# Designing a minibinder for a Paenibacillus S1 motif protein

The target is an S1 motif domain-containing protein from Paenibacillus.

Target sequence: MQYIKSLFEDEIYYFELDDQRVAYRQIVIAEGQSKVSIAPDFMLAEKEVDFEPDEQIGLIEFEIIWESAISSYRKQWDYYKQQYLPGDSVTGILRMFYPQGCLIQLNEHVYAIADTTTLPEQMNGQPIGVGLTVTGIVSGYDEQNLWVQLDQCTIHS

Starting binder: GKKRRLRLRFDVNGREVEVTVTAENPIELLEKLIEALQSLISSGNYSIDIERLLEFAERLLARYRERQ

Predicted structure:
Amino acid sequence: MQYIKSLFEDEIYYFELDDQRVAYRQIVIAEGQSKVSIAPDFMLAEKEVDFEPDEQIGLIEFEIIWESAISSYRKQWDYYKQQYLPGDSVTGILRMFYPQGCLIQLNEHVYAIADTTTLPEQMNGQPIGVGLTVTGIVSGYDEQNLWVQLDQCTIHS
Amino acid sequence: GKKRRLRLRFDVNGREVEVTVTAENPIELLEKLIEALQSLISSGNYSIDIERLLEFAERLLARYRERQ
């Protein structure tokens, strides 16, 4: 992963990028407010990041800025983790596709991540898409993105 | 050399508080950040955001020292 800081249209962008410059995490700071790539903002670059950065930054710098931007959501996250324990069968709605996988909404506040490669390719001849119901088994937590991790997912219409 | 610079802003009871730290490496950056956040708290600049970031920075520093 590489980490960059870029100034674009009077906004400060921070990115976590893979080798192909696909963004995995993002923070945008504008007018004293931050927007992030996870709930509730879901603000993430959809294409390879083409900005030449004002500054290359390190992992530690990015982690501190990220934690500062998301710290207000951790109280709610800590509460909801207790409702989705490893081994639980849970059901949610597929809402979007991220580089990390499929994002599945479990409730108004909590999302789960499922690896797209472990899902069935299709259901009754139809490709997997937004709005489908997904059932899976809680396997752990992504503490960086505040996501429940799901395995053994099945999809319903 | 390459110096690493980190600038953070916090809201403390409606007042903006800024922290800037400069270091030559990531471990020194974390150490200086922790000192700056502790100094803010000791000076009466208490906020839950500052306290949470301090705890996070301390955990992150501990992880990096284990690798050495």

All structures and binding outcomes here are computed predictions, not laboratory measurements.

## p.Pro26Glu + p.Leu33Phe

Q: Up, down or flat: how does p.Pro26Glu + p.Leu33Phe move predicted binding from the starting binder, our first reference?

A: Up. Both positions lie in the binder's first helix. Pro26 simply rests against target Ile60, whereas Glu26 also meets Gly58 and hydrogen-bonds to the backbone of Leu59 and Ile60. A target helix begins there, and its exposed amide groups plausibly welcome a carboxylate. Phe33 inherits leucine's contact with target Ile64. Binder Arg4 loses its salt bridge to target Glu61, yet the pair becomes the reference, with the credit shared.

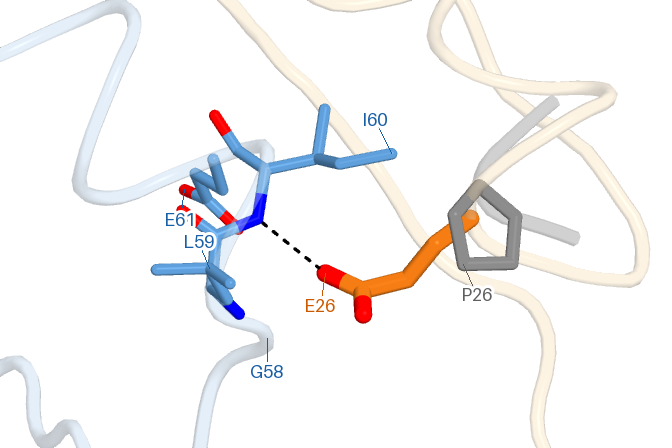
Close-up of p.Pro26Glu by target Gly58 to Glu61, with the old side chain gray, the new one orange and target residues blue. The close-ups each come from a single predicted structure, whose polar contacts are dashed; the text counts only contacts that most of the models share.

## p.Leu6Glu + p.Leu30Arg + p.Phe56Leu

Q: Does p.Leu6Glu + p.Leu30Arg + p.Phe56Leu improve or worsen predicted binding?

A: It worsens it greatly, leaving no reliable pose. In the reference, Leu6 on the binder's first strand covers target Ile64 and Ile65, Leu30 sits by Ile60, and Phe56 on the second helix lies along the same target helix. Putting charges against these isoleucines is probably costly.

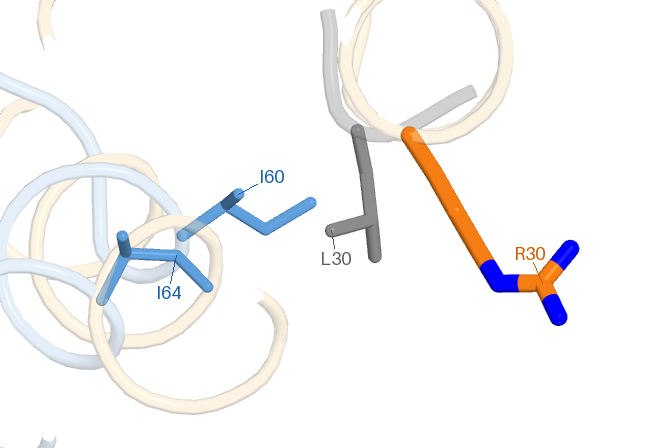
p.Leu30Arg overlaid on the reference pose, near target Ile60 and Ile64.

## p.Glu26Phe + p.Ala57Leu

Q: Does p.Glu26Phe + p.Ala57Leu do anything to modelled binding?

A: Yes, it weakens it sharply, and the binder cannot be placed with confidence. Phenylalanine cannot make Glu26's hydrogen bonds to the target backbone. Ala57, in the second helix, only grazes target Ile64, and leucine may crowd that spot.

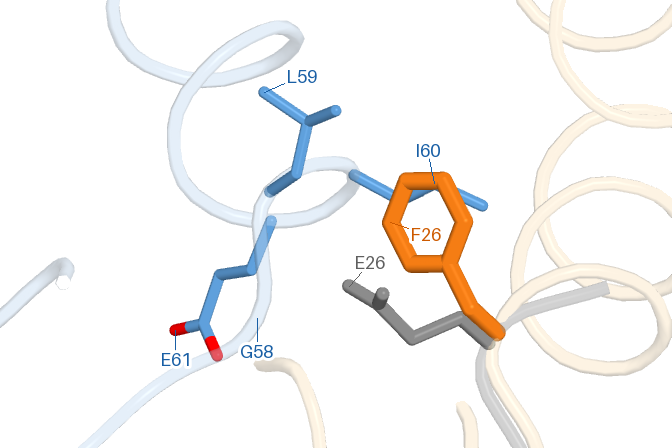
p.Glu26Phe overlaid on the reference pose, beside target Gly58 to Glu61.

## p.Glu26Tyr + p.Leu30Met

Q: Is p.Glu26Tyr + p.Leu30Met predicted to be a weaker or stronger partner for the target?

A: Much weaker, it appears, with no dependable docked structure. Tyrosine can hydrogen-bond, but lacks glutamate's charge and shape. Met30 preserves hydrophobic character beside target Ile60, so suspicion falls mainly on position 26.

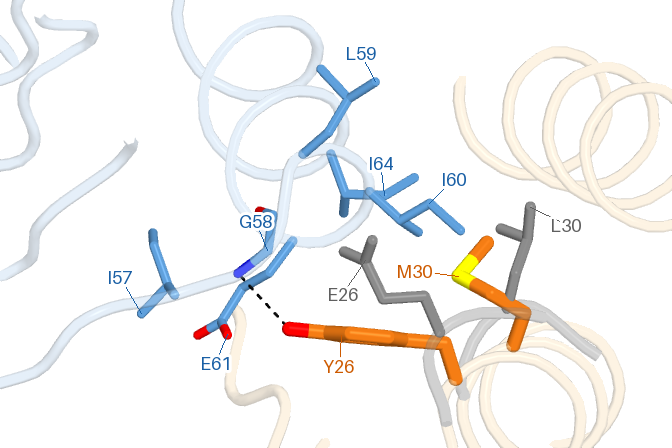
p.Glu26Tyr + p.Leu30Met with target Ile57 to Glu61 and Ile64.

## p.Leu6Arg + p.Phe33Met

Q: In your view, should p.Leu6Arg + p.Phe33Met make the binder stick better?

A: No, predicted binding is far worse and the pose is uncertain. Arg6 brings charge to the site facing target Ile64 and Ile65, while Met33 removes a ring from Ile64. With both charge signs now faring badly, position 6 seems to need a nonpolar residue, though neither was tried alone.

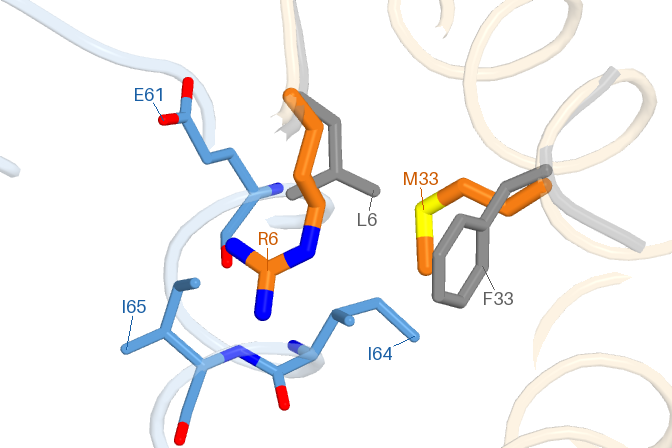
p.Leu6Arg + p.Phe33Met overlaid on the reference pose, with target Glu61, Ile64 and Ile65.

## p.Arg4Leu + p.Glu26Leu

Q: Relative to the reference, is p.Arg4Leu + p.Glu26Leu modelled as tighter or looser?

A: Far looser, and no convincing complex emerges. Arg4, on the first strand, merely brushes target Gly58 in this reference, so it has little contact to lose. The likelier cost is Leu26, which cannot hydrogen-bond through its side chain.

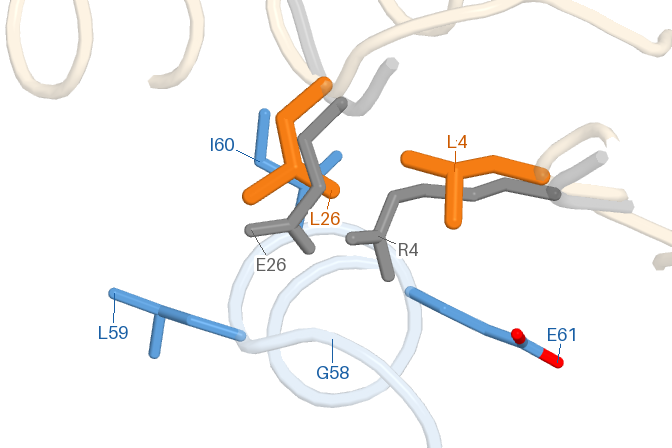
p.Arg4Leu + p.Glu26Leu overlaid on the reference pose, with target Gly58 to Glu61.

## p.Leu6Thr + p.Leu8Tyr + p.Tyr64His

Q: Does p.Leu6Thr + p.Leu8Tyr + p.Tyr64His send predicted binding up, down or leave it flat?

A: Steeply down, without a trustworthy pose. The strand leucines both cover target Ile65, and binder Tyr64, in the second helix, touches target Ile60. Threonine is shorter and more polar than leucine, tyrosine is bulkier, and histidine offers less nonpolar surface than tyrosine. Any of these could spoil the fit.

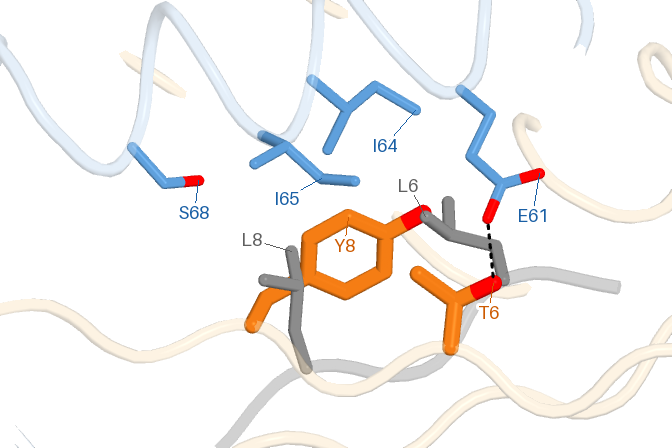
p.Leu6Thr and p.Leu8Tyr with target Glu61, Ile64, Ile65 and Ser68.

## p.Leu29Met + p.Arg52Tyr + p.Leu53Met

Q: Can you tell whether p.Leu29Met + p.Arg52Tyr + p.Leu53Met improves or worsens computed binding?

A: It improves it. In the second helix, Arg52 only skims target Ser71 and Lys75. Tyr52 lies against Glu67, Ser71 and Arg74 and hydrogen-bonds to Glu67, so a ring with a polar tip seems well suited here. Met53 keeps leucine's contacts with target Glu67 and Ser68 and extends to Ile64. In the first helix, Met29 reaches target Glu61 where leucine had no consistent contact. Binder Arg4 also gains a salt bridge to target Glu55. All three substitutions enter the reference together.

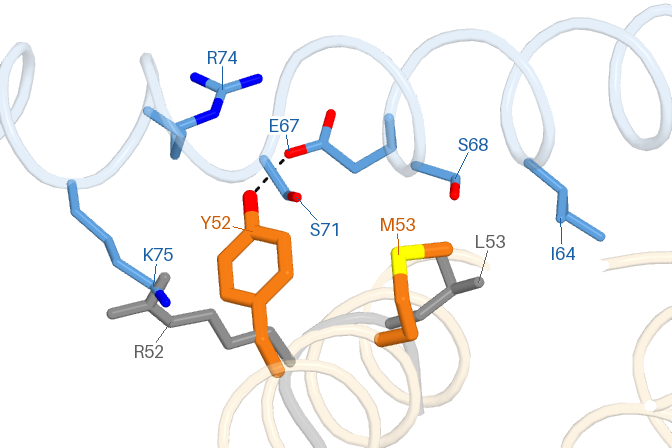
p.Arg52Tyr and p.Leu53Met with target Ile64, Glu67, Ser68, Ser71, Arg74 and Lys75.

## p.Glu26Leu + p.Ile27Met

Q: Is p.Glu26Leu + p.Ile27Met expected to affect binding at all?

A: Yes, it is predicted to weaken it greatly. Leu26 still touches target Gly58 and Ile60, but the hydrogen bonds to the backbone of Leu59, Ile60 and Glu61 vanish. Position 27 hardly reaches target Ile60 with either side chain. This is the clearest hint that Glu26 matters for its polar bonds.

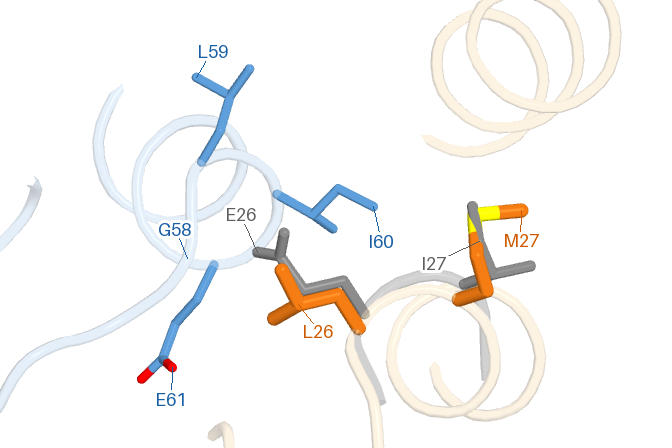
p.Glu26Leu + p.Ile27Met beside target Gly58 to Glu61.

## p.Leu8Tyr + p.Phe33Leu + p.Leu60His

Q: Does p.Leu8Tyr + p.Phe33Leu + p.Leu60His make a weaker or stronger predicted partner?

A: Far weaker, apparently, with the docking unresolved. Binder Leu8 and Phe33 both contact target Ile64, while binder Leu60, in the second helix, lightly touches target Ile60 and Glu63. Tyr8 features in a second large loss and may be too bulky, but the smaller Leu33 or polar His60 could contribute.

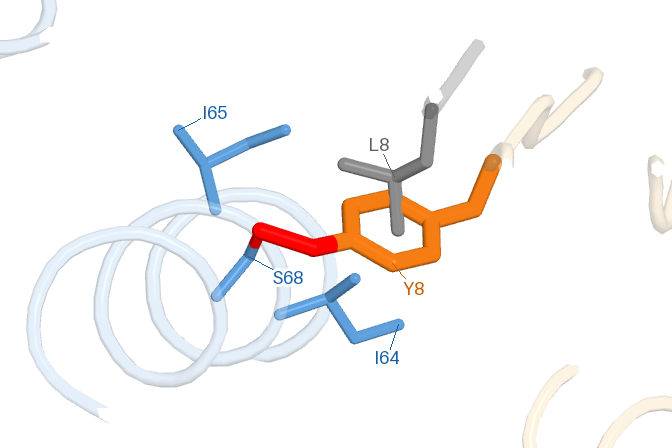
p.Leu8Tyr with target Ile64, Ile65 and Ser68.

## p.Ile48Glu + p.Asp49Glu

Q: Would you expect p.Ile48Glu + p.Asp49Glu to help the binder hold on?

A: Yes, predicted binding improves. Early in the second helix, Ile48 scarcely meets target Lys75, while Glu48 forms a salt bridge with it. Asp49 has no lasting contact in the reference, but the longer Glu49 hydrogen-bonds to target Ser71. Both seem to suit this polar edge, and the candidate becomes the reference.

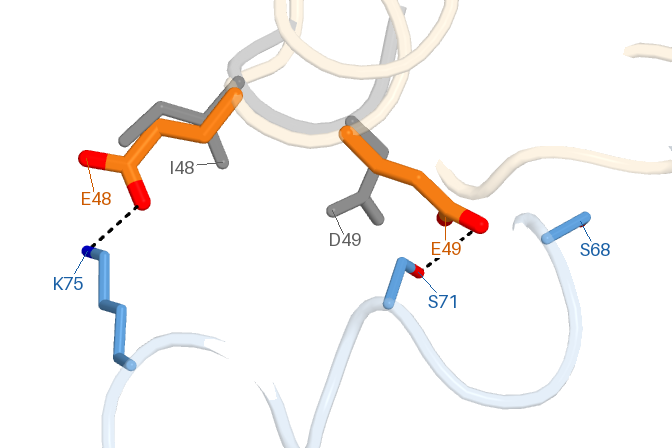
p.Ile48Glu + p.Asp49Glu with target Ser68, Ser71 and Lys75.

## p.Arg4Ile + p.Leu6Ile + p.Leu60Tyr

Q: Is p.Arg4Ile + p.Leu6Ile + p.Leu60Tyr a tighter or looser binder in the prediction?

A: Looser. Arg4 now forms salt bridges with target Glu55 and Glu61, and isoleucine gives these up. Ile6 trades target Ile65 for Glu61. Binder Tyr60 adds contact with target Glu63, but binder Tyr64 loses touch with target Ile60. The missing salt bridges are a plausible cause.

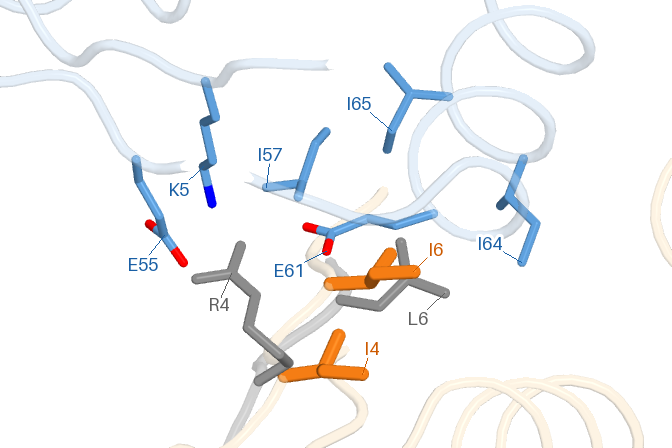
p.Arg4Ile and p.Leu6Ile with target Lys5, Glu55, Ile57, Glu61, Ile64 and Ile65.

## p.Leu6Ile + p.Arg67Lys

Q: Up, down or flat: what is predicted for p.Leu6Ile + p.Arg67Lys?

A: Flat, so the reference stays. Ile6 again swaps target Ile65 for Glu61 while keeping Ile64. Binder position 67, near the chain's end, makes no sustained contact as either residue. A similar hydrophobe thus seems tolerated at position 6, pointing to the other substitutions in the previous candidate.

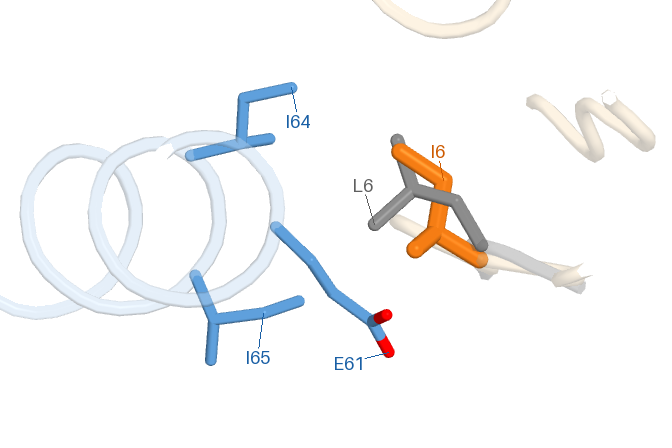
p.Leu6Ile with target Glu61, Ile64 and Ile65.

## p.Arg4Ile + p.Leu6Ile + p.Gln38Arg

Q: Does p.Arg4Ile + p.Leu6Ile + p.Gln38Arg improve or worsen modelled binding?

A: It worsens it. Ile4 again forfeits the salt bridges, and Ile6 this time touches target Glu61 and Ile65. Position 38, in the first helix, has no stable target contact before or after. Since Ile6 appears tolerated, losing Arg4 is the likeliest explanation.

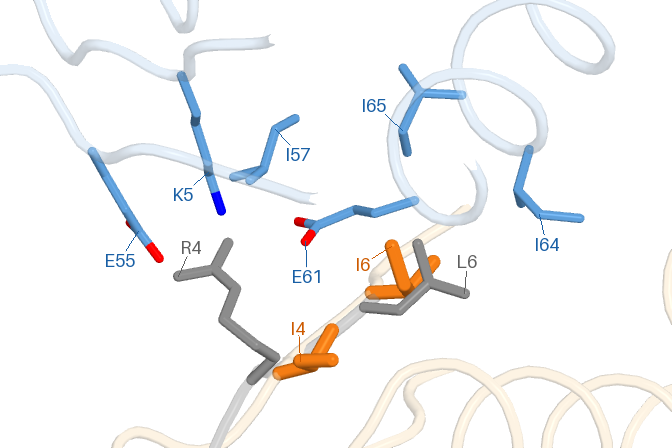
p.Arg4Ile and p.Leu6Ile beside target Lys5, Glu55, Ile57, Glu61, Ile64 and Ile65.

## p.Phe56Val + p.Tyr64Glu

Q: Does p.Phe56Val + p.Tyr64Glu change predicted binding at all?

A: Not really, and the reference stands. Phe56 spans target Glu63, Ile64 and Glu67, while Val56 reaches only Glu67. Binder Glu64 drops tyrosine's contact with target Ile60. Binder Leu30 picks up target Ile64, but the contacts do not fully explain why losing both rings costs so little.

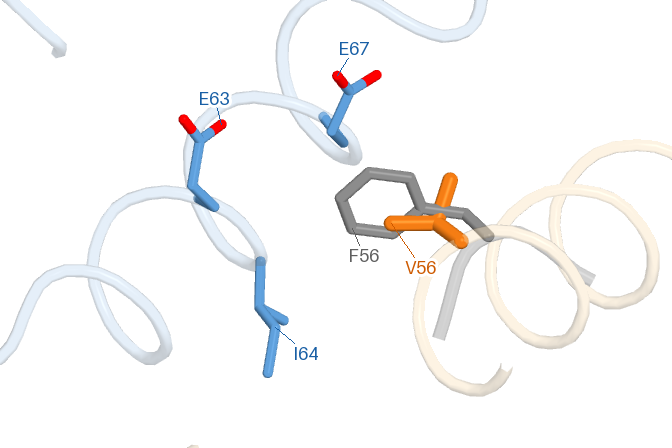
p.Phe56Val with target Glu63, Ile64 and Glu67.

## p.Glu49Arg + p.Tyr64Thr

Q: Is p.Glu49Arg + p.Tyr64Thr a weaker or stronger partner, as modelled?

A: Apparently neither, so it is not kept. Arg49 retains a hydrogen bond to target Ser71 and also bonds to Ser68, suggesting that reach matters more than charge sign here. Binder Thr64 only grazes target Ile60, so that tyrosine again looks dispensable.

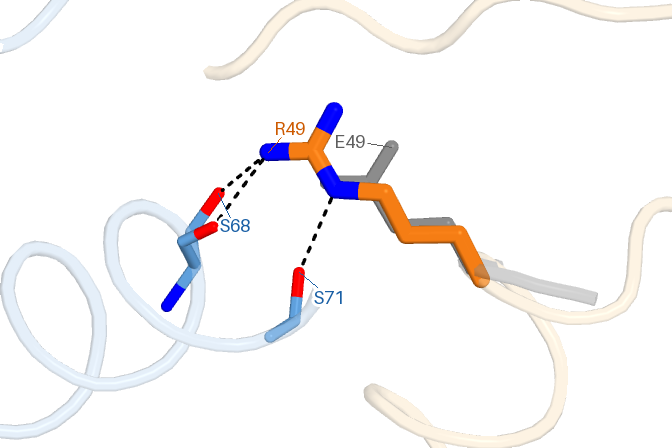
p.Glu49Arg with target Ser68 and Ser71.

## The final design and what the target favors

The best design carries p.Pro26Glu + p.Leu29Met + p.Leu33Phe + p.Ile48Glu + p.Asp49Glu + p.Arg52Tyr + p.Leu53Met. It is predicted to bind far better than the start, with a confidently modelled interface.

Final binder: GKKRRLRLRFDVNGREVEVTVTAENEIEMLEKFIEALQSLISSGNYSEEIEYMLEFAERLLARYRERQ

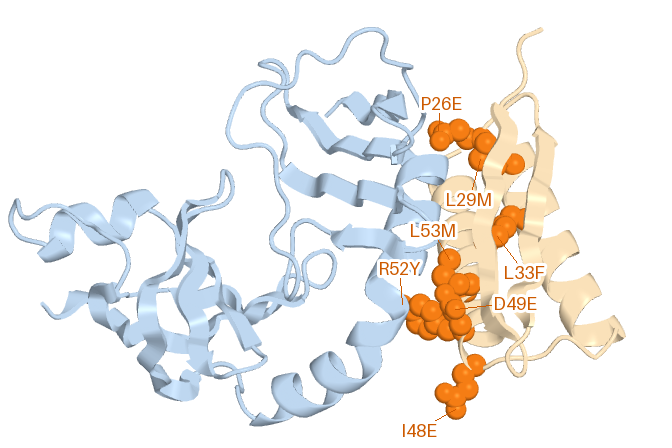
The whole final complex, with the target pale blue, the binder pale orange and side chains that differ from the start as orange spheres.

The predictions favor nonpolar cover over target Ile60, Ile64 and Ile65, supplied by binder Leu6, Leu8, Leu30, Phe33 and Met53. Isoleucine also serves at position 6, while binder Phe56 and Tyr64 appear replaceable.

Around that core, they favor matched polar partners: binder Glu26 at the exposed backbone of target Leu59 to Glu61, Arg4 by target Glu55 and Glu61, Tyr52 against target Glu67 and Arg74, Glu48 opposite target Lys75, and a long hydrogen-bonding side chain at 49 for target Ser71.

They argue against aromatic or aliphatic replacements for Glu26, charged or polar residues at 6, tyrosine at 8, charge at 30 and losing Arg4. Every candidate combines substitutions, so each of these preferences remains an inference.